User: What surface of the target does this antibody Fv cover? The target is a DUF2795 domain-containing protein from Saccharopolyspora.

Target: MSGPPRGELLRLLSGVDYPATKQQIHEKLVAQGAPPACLAALEDLPEGTYVEPDTALQAIPYQSG

Starting Fv: VH: EVQLVQSGAEVKKPGSSVKVSCKASGGSFSSDAYSWVRQAPGQGLEWMGGIIPVLGTTNYAQKFQGRVTITADESTSTAYMELSSLRSEDTAVYYCARKELSTPLLGKDSWGQGTLVTVSS VL: NFMLTQPHSVSESPGKTVTISCTRSSGNIGGRSVYWYQQRPGSAPTTVIYRNSYRPSGVPDRFSGSIDSSSNSASLTISGLKTEDEADYYCQSSDSSRRVRVFGGGTKLTVL

Structure prediction before any mutation:
């Protein structure tokens, strides 16, 4: 298993108030009780500010590991 | 506060193996990243590999590929590093390091106290 | 693969400011997080900067980290130098795939 399902990540990322930094995204997902595997996947999100959930999801290098 | 306590110093003969343990207390063991880093006498820090237990992923530096095995035991909150086919050049202090991935402040890390492994005949 | 290059040593007087550079040989320095570690003789490393510019609890705000994309480097800046800051300092980053982590060669800071 190379990471959590992208649909689950998108649902969680859609609950974030954009624009949001990597740190703000992480904090929101922790506060929402996101599964540990989803939180671990955020480690690979590049630093920066994201304007919508699809952009954040696409920035996570799932299969390139 | 998360604390990492490593197993004690070891003296090994060339050609043997060593397994160093790193017990984590506090925090959530399986959802964090654990790395192993060594430092030969008078030298800098060298990353060997790491594990993220919840993802089931391990990564190794190419230099150690085939000689190092990193594992985790969730029931004891302990990470392990085993290095085989030891040579005198493997004499070093071996550190574990933990990166927090599930707490509100992403990526905060901490280090174990180090384990001296001496390889001599 | 890439390397992180640090000066071998730097020195400065108490109360002054030093900057320790960490130059990445290939790939973009800003593409992956940079960490900075302090190591006093005989001790384990401790983290002074994580994820480019964040300070752990207990690290004085006179320690700061920054990224300079034009020189492809990261910097650790220590202002108001104290004799207790005398230590070895290492930067660390990862490749684009996050499969490999790399440390810089380390910098010996002397406070004279």
């Amino acid at each position: 298993m190379s990471g959590p399902p992208r649909g689950e990540l998108l649902r969680l990322l859609s609950g974030v108030d954009y624009p949001a930094t990597k740190q703000q995204i992480h904090e929101k997902l922790v506060a929402q009780g996101a599964p540990p595997a989803c939180l671990a996947a955020l480690e690979d999100l590049p630093e920066g500010t994201y304007v919508e959930p699809d952009t954040a999801l696409q920035a996570i290098p799932y299969q390139s590991g | 506060e998360v604390q990492l306590v490593q197993s004690g110093a070891e003296v090994k003969k060339p050609g043997s193996s060593v397994k160093v343990s790193c017990k984590a207390s506090g925090g959530s063991f399986s959802s964090d990243a654990y790395s192993w880093v060594r430092q030969a006498p008078g030298q800098g820090l060298e990353w060997m590999g790491g594990i993220i237990p919840v993802l089931g992923t391990t990564n190794y530096a190419q230099k150690f590929q085939g000689r190092v095995t990193i594992t985790a035991d969730e029931s004891t909150s302990t990470a392990y590093m085993e290095l085989s086919s030891l040579r005198s050049e493997d004499t070093a202090v071996y550190y574990c390091a933990r990166k927090e991935l599930s707490t509100p402040l992403l990526g905060k890390d901490s280090w174990g106290q180090g384990t001296l492994v001496t390889v001599s005949s | 693969n890439f390397m992180l290059t640090q000066p071998h040593s730097v020195s400065e007087s108490p109360g002054k400011t030093v900057t320790i550079s960490c130059t990445r040989s290939s790939g973009n320095i800003g593409g992956r997080s940079v960490y900075w570690y302090q190591q006093r003789p005989g001790s384990a490393p401790t983290t002074v900067i994580y994820r480019n510019s964040y300070r752990p609890s207990g690290v004085p705000d006179r320690f700061s980290g920054s990224i300079d994309s034009s020189s492809n480097s990261a910097s650790l800046t220590i202002s108001g130098l104290k004799t207790e800051d005398e230590a070895d300092y290492y930067c660390q980053s990862s490749d684009s795939s996050r499969r490999v982590r790399v440390f810089g060669g380390g910098t010996k800071l002397t406070v004279l």

Expert: It covers a mostly helical patch. Numbering each chain sequentially, heavy-chain Val54 and Leu55 rest on a small nonpolar stretch, target Pro36, Ala37 and Ala40. CDR-H3 reaches target Lys22, Gln23 and His26, while basic side chains from both chains meet target Glu43, Asp44 and Glu47. Every structure and outcome here is predicted, and none is measured.

User: Is a variant with heavy-chain Leu101→Lys plus light-chain Arg51→Gln and Ser97→Thr likely to gain or lose affinity?

Expert: It is predicted to lose a great deal, with no reliable pose. Heavy-chain Leu101 lies against target Ala40 and Glu43, and light-chain Arg51 bonds with target Gln23 and Glu47, whereas light-chain Ser97 has no stable partner. Disturbed packing or a lost salt bridge could be responsible, but the effects cannot be separated.

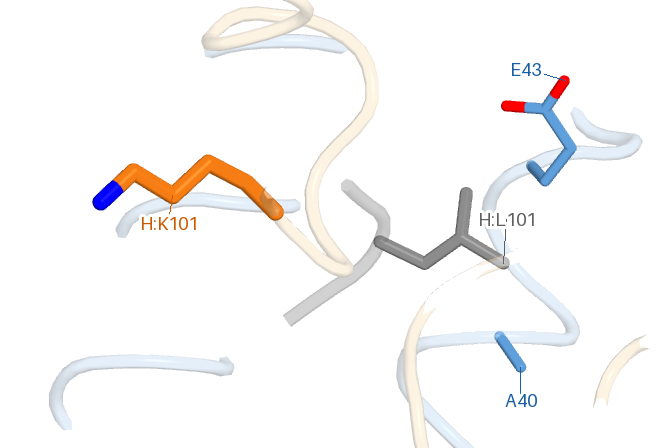
Heavy-chain Leu101→Lys is overlaid on the earlier pose, with the old side chain gray, the new one orange, and target Ala40 and Glu43 blue. Dashes in these pictures mark polar contacts in a single prediction; the text follows the consensus of the predictions, so the two can differ.

User: If heavy-chain Leu55→Arg were the only difference, would binding remain the same?

Expert: No, predicted binding decreases. This CDR-H2 leucine covers target Ala37 and Ala40, and the arginine variant cannot be placed with confidence. A long, charged side chain probably suits those methyl groups poorly.

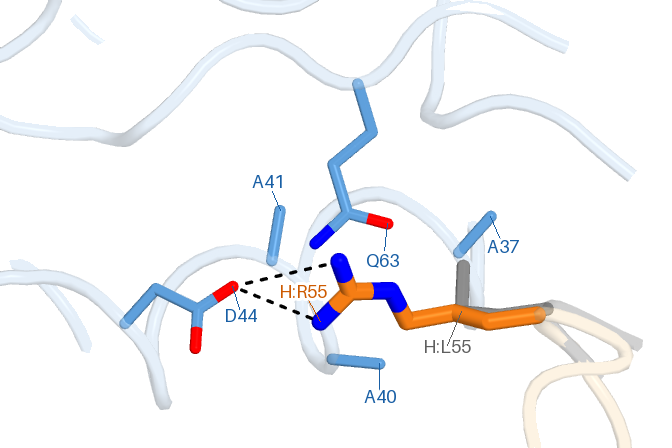
Heavy-chain Leu55→Arg appears with target Ala37, Ala40, Ala41, Asp44 and Gln63.

User: Does light-chain Gly31→Lys retain, exceed or fall short of the current lead's binding?

Expert: It is predicted to retain it, and is not kept. This CDR-L1 glycine only grazes target Pro46, and lysine brushes target Pro46 and Glu47 without forming a salt bridge.

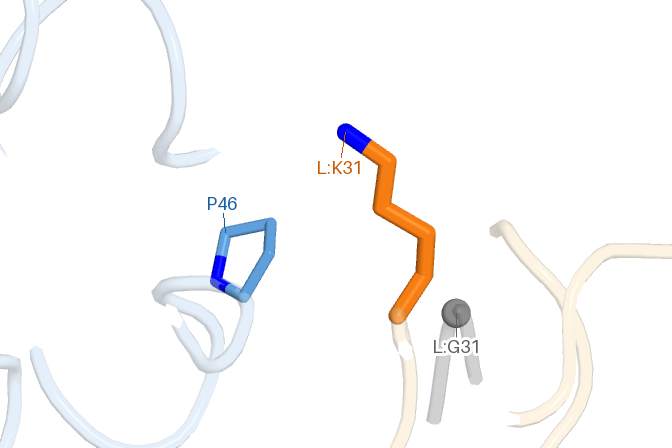
Light-chain Gly31→Lys appears beside target Pro46.

User: Is heavy-chain Ser31→Phe likely to raise or lower affinity?

Expert: Predicted affinity falls sharply. This CDR-H1 serine skims target Pro36 and Ala40, and phenylalanine leaves no dependable pose, perhaps because its ring lacks room.

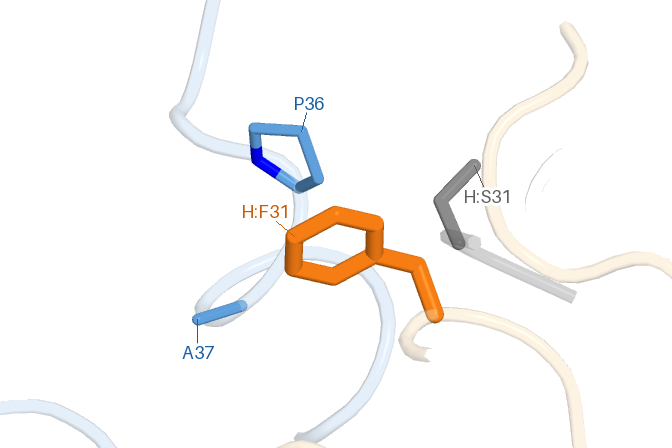
Heavy-chain Ser31→Phe appears with target Pro36 and Ala37.

User: Would binding stay the same with heavy-chain Leu101→Tyr plus light-chain Ser33→Asn and Arg51→Val?

Expert: No, modelled binding drops steeply, and the pose becomes uncertain. The variant alters heavy-chain packing on target Ala40 and Glu43, along with both light-chain side chains that bond to target Glu47. Any of these could matter.

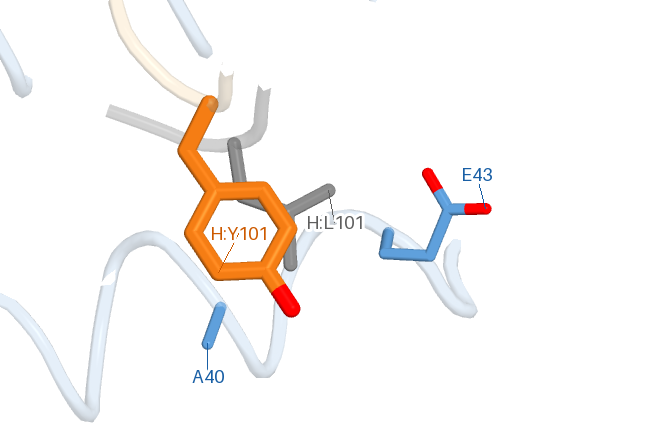
Heavy-chain Leu101→Tyr is overlaid on the earlier pose with target Ala40 and Glu43.

User: Does heavy-chain Leu106→Phe match, exceed or fall short of the current lead?

Expert: It exceeds it in predicted binding and becomes the current lead. This CDR-H3 leucine lies against target Lys22 and His26. Phenylalanine keeps both and adds target Leu42 and Glu43, suggesting that the broader ring fills the space between helices better.

Backbone hydrogen bonds change too: the one from this position to target Gln23 disappears, and heavy-chain Leu101 replaces heavy-chain Thr103 as the partner of target His26. Heavy-chain Pro104 also leaves target Val30.

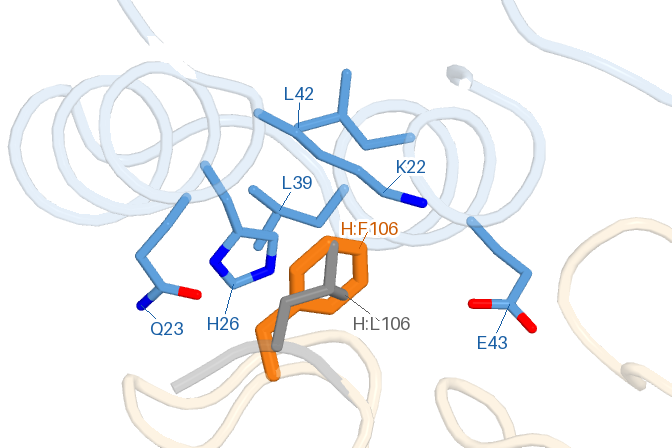
Heavy-chain Leu106→Phe appears with target Lys22, Gln23, His26, Leu39, Leu42 and Glu43.

User: Is affinity likely to rise or fall with heavy-chain Ser102→Phe and Thr103→Ser plus light-chain Arg99→Lys?

Expert: It is predicted to fall. Phenylalanine settles against target Pro36 and Leu39, where serine makes little contact, and heavy-chain position 103 still just grazes target His26. However, lysine loses the arginine's salt bridge to target Asp44, CDR-H2 loses some alanine packing, and light-chain Ser33 releases target Glu47. These losses appear to outweigh the gain.

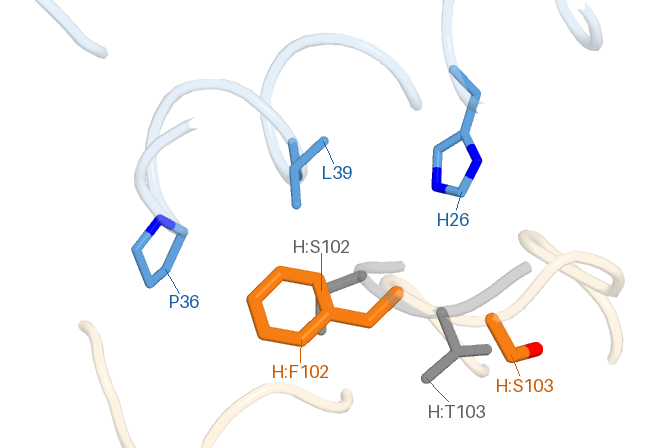
Heavy-chain Ser102→Phe and Thr103→Ser appear with target His26, Pro36 and Leu39.

User: With heavy-chain Ser31→Asn alone, would binding remain the same?

Expert: No, it is expected to decrease. Asparagine rests against target Pro36, which serine only skims, so the contacts do not explain the loss.

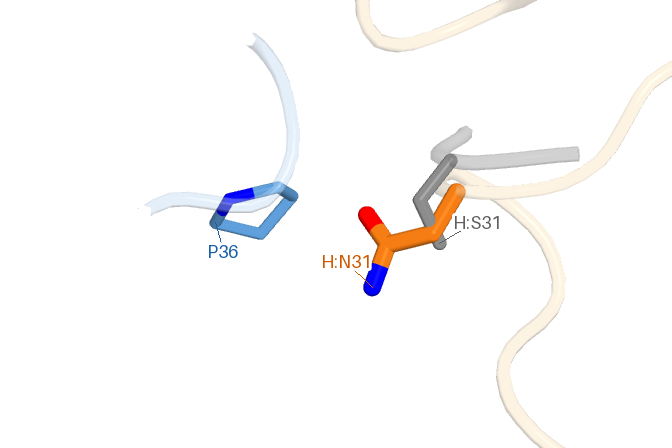
Heavy-chain Ser31→Asn appears beside target Pro36.

User: How does a variant with heavy-chain Leu101→Ile and Ser102→Gly plus light-chain Arg98→Gly compare with the current lead?

Expert: Its predicted binding falls far short, with no trustworthy pose. In the current lead, heavy-chain Leu101 engages target His26, Ala40 and Glu43, heavy-chain Ser102 makes only glancing contact, and light-chain Arg98 no longer holds its starting salt bridges. Isoleucine's branching or glycine's flexibility might unsettle CDR-H3, though neither is tested alone.

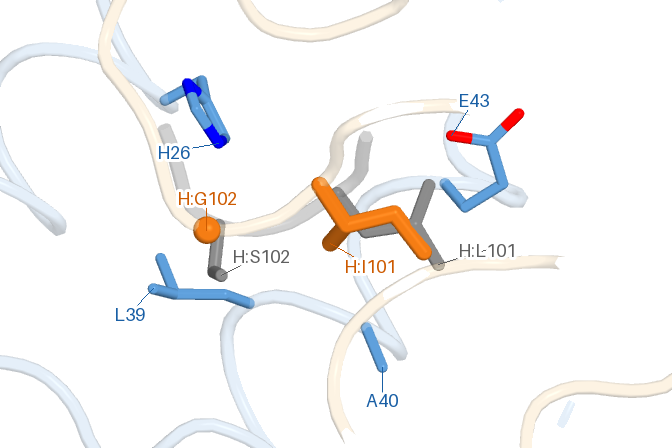
Heavy-chain Leu101→Ile and Ser102→Gly appear with target His26, Leu39, Ala40 and Glu43.

User: Is the light-chain Arg99→Tyr variant likely to gain or lose affinity?

Expert: Likely neither: predicted affinity holds, and the current lead stays. Tyrosine gives up the salt bridge to target Asp44 and finds no lasting partner, so that bridge seems dispensable here.

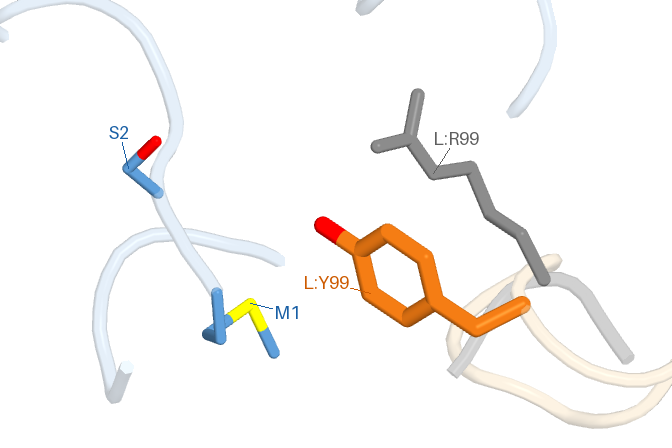
Light-chain Arg99→Tyr appears with target Met1 and Ser2, the old binder overlaid on the new pose.

User: If only heavy-chain Val54→Leu were introduced, would binding be unchanged?

Expert: No, computed binding decreases greatly. Valine sits against target Pro36 and Ala37, whereas leucine yields no convincing pose. Both are nonpolar, so size or shape probably matters.

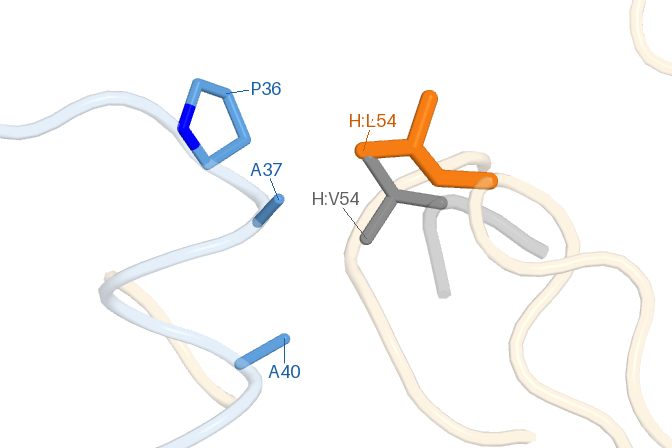
Heavy-chain Val54→Leu is overlaid on the earlier pose with target Pro36, Ala37 and Ala40.

User: Does heavy-chain Asp109→Tyr retain, exceed or fall short of the current lead's binding?

Expert: It is predicted to fall short. Neither residue steadily touches the target, but the pose shifts. Light-chain Tyr35 and Tyr54 gain hydrogen bonds to target Glu43 and Glu47, respectively, while CDR-H2 loses its packing on target Ala37 and Ala40, apparently a poor trade.

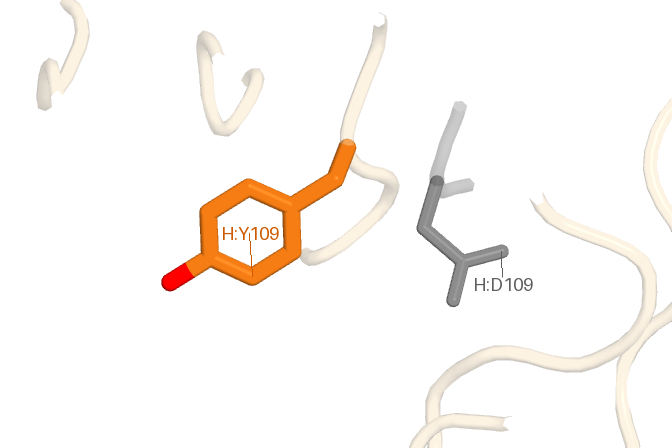
Heavy-chain Asp109→Tyr appears with no target residue close enough to draw.

User: Is light-chain Ser96→Gly likely to raise or lower affinity?

Expert: Predicted affinity holds, and serine stays. Either residue merely brushes target Pro61, so little changes at the interface.

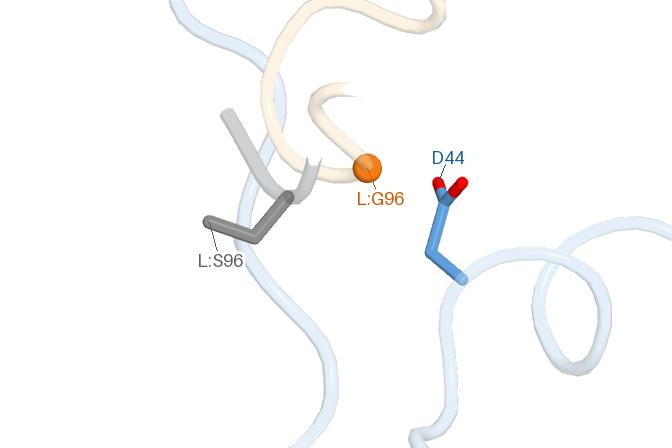
Light-chain Ser96→Gly appears with target Asp44.

User: Would binding remain the same with heavy-chain Thr57→Glu?

Expert: Yes, it is expected to stay about level, so the current lead stands. Threonine skims target Ser2 and Gln63, and glutamate skims target Met1, with no salt bridge for its charge.

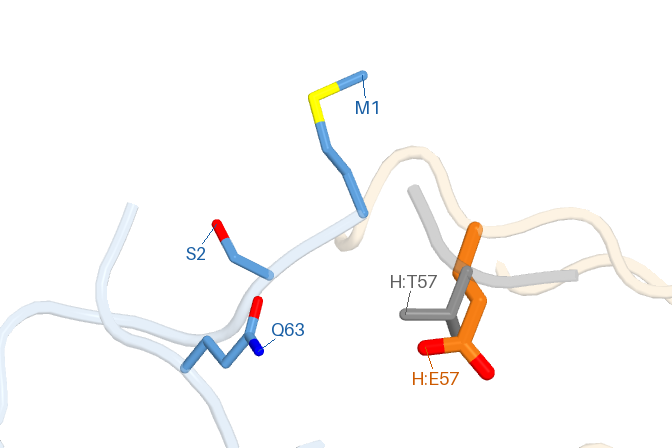
Heavy-chain Thr57→Glu appears with target Met1, Ser2 and Gln63.

User: Does light-chain Ser33→Lys match, exceed or fall short of the current lead?

Expert: It falls far short in predicted binding. Serine hydrogen-bonds to target Glu47, and although lysine offers a complementary charge, no reliable pose emerges. It may be too long, or be repelled by target Lys22.

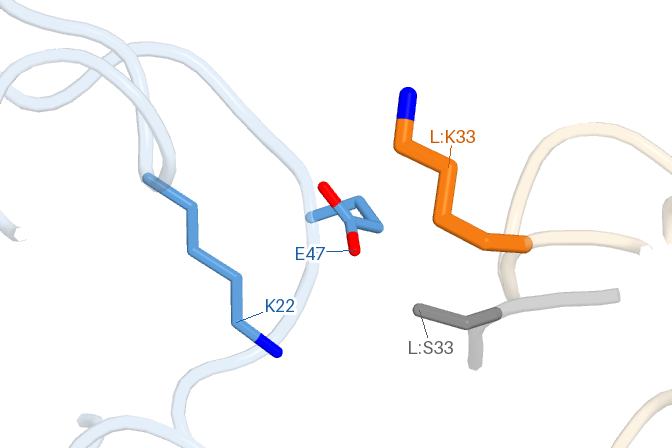
Light-chain Ser33→Lys appears with target Lys22 and Glu47.

User: Is a variant with heavy-chain Ser31→Asn, Ile52→Arg and Pro104→Ser likely to gain or lose affinity?

Expert: It is predicted to gain a great deal, and all three replacements enter the current lead. Where isoleucine hardly reaches target Ala40, arginine hydrogen-bonds to that residue's backbone and forms salt bridges with target Glu43 and Asp44. Asparagine rests on target Pro36, serine loses proline's backbone hydrogen bond to target Gln23, and light-chain Gly31 gains a backbone-to-backbone hydrogen bond with target Glu47.

Arginine is the plausible driver, since its guanidinium group can span neighbouring acids and the asparagine alone is unfavorable, but no variant isolates it.

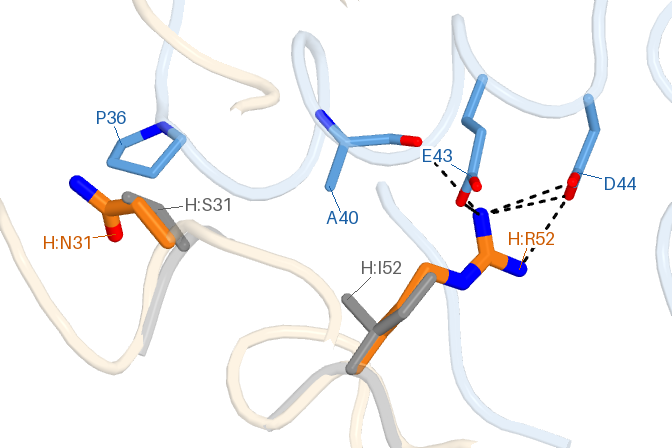
Heavy-chain Ile52→Arg and Ser31→Asn appear with target Pro36, Ala40, Glu43 and Asp44.

User: If light-chain Arg98→Pro were the only difference, would binding remain the same?

Expert: No, predicted binding increases, and proline is kept. Neither residue holds a steady target contact, but light-chain Ser96 now rests against target Pro61, and light-chain Arg101 gains a salt bridge to target Asp44. Proline may stiffen CDR-L3 in a shape that presents these neighbours better.

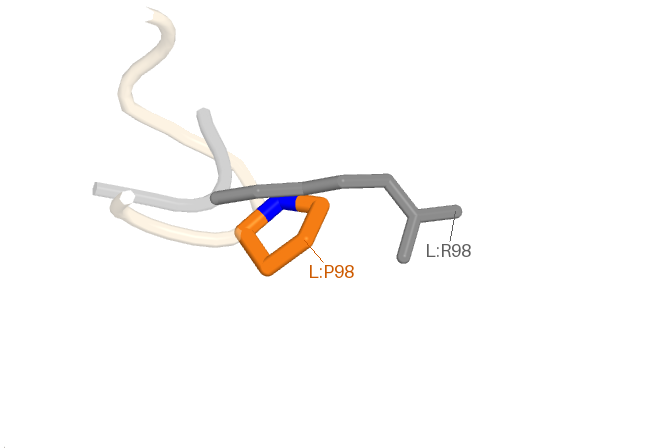
Light-chain Arg98→Pro appears with no target residue close enough to draw.

User: Which design is best overall, and what does this target want?

Expert: The best carries heavy-chain Ser31→Asn, Ile52→Arg, Pro104→Ser and Leu106→Phe with light-chain Arg98→Pro. It is predicted to bind far better than the start, with a confidently modelled interface.

Final Fv: VH: EVQLVQSGAEVKKPGSSVKVSCKASGGSFSNDAYSWVRQAPGQGLEWMGGIRPVLGTTNYAQKFQGRVTITADESTSTAYMELSSLRSEDTAVYYCARKELSTSLFGKDSWGQGTLVTVSS VL: NFMLTQPHSVSESPGKTVTISCTRSSGNIGGRSVYWYQQRPGSAPTTVIYRNSYRPSGVPDRFSGSIDSSSNSASLTISGLKTEDEADYYCQSSDSSPRVRVFGGGTKLTVL

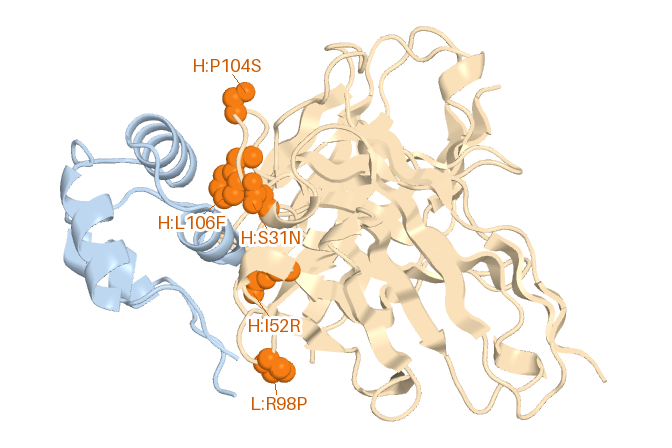
The whole complex shows the target in pale blue and the binder in pale orange, with side chains that differ from the start as orange spheres.

The predictions favor well-placed positive charge around target Glu43 and Asp44, supplied by heavy-chain Arg52 and Lys99 and light-chain Arg101, with light-chain Arg99 seemingly less important. They favor an aromatic ring at heavy-chain 106, against target Lys22, His26, Leu42 and Glu43, and the aliphatic heavy-chain Val54 and Leu55 over target Pro36, Ala37 and Ala40. Target Glu47 pairs with the small, polar light-chain Ser33 and with light-chain Arg51. Keeping that arginine and heavy-chain Leu101 looks prudent, though both are replaced only in combinations.

The predictions disfavor a larger side chain at heavy-chain 54, arginine at heavy-chain 55, a bulky ring at heavy-chain 31 or 109, and lysine at light-chain 33. They also argue against gaining new contacts at the expense of CDR-H2's fit on the target's alanines.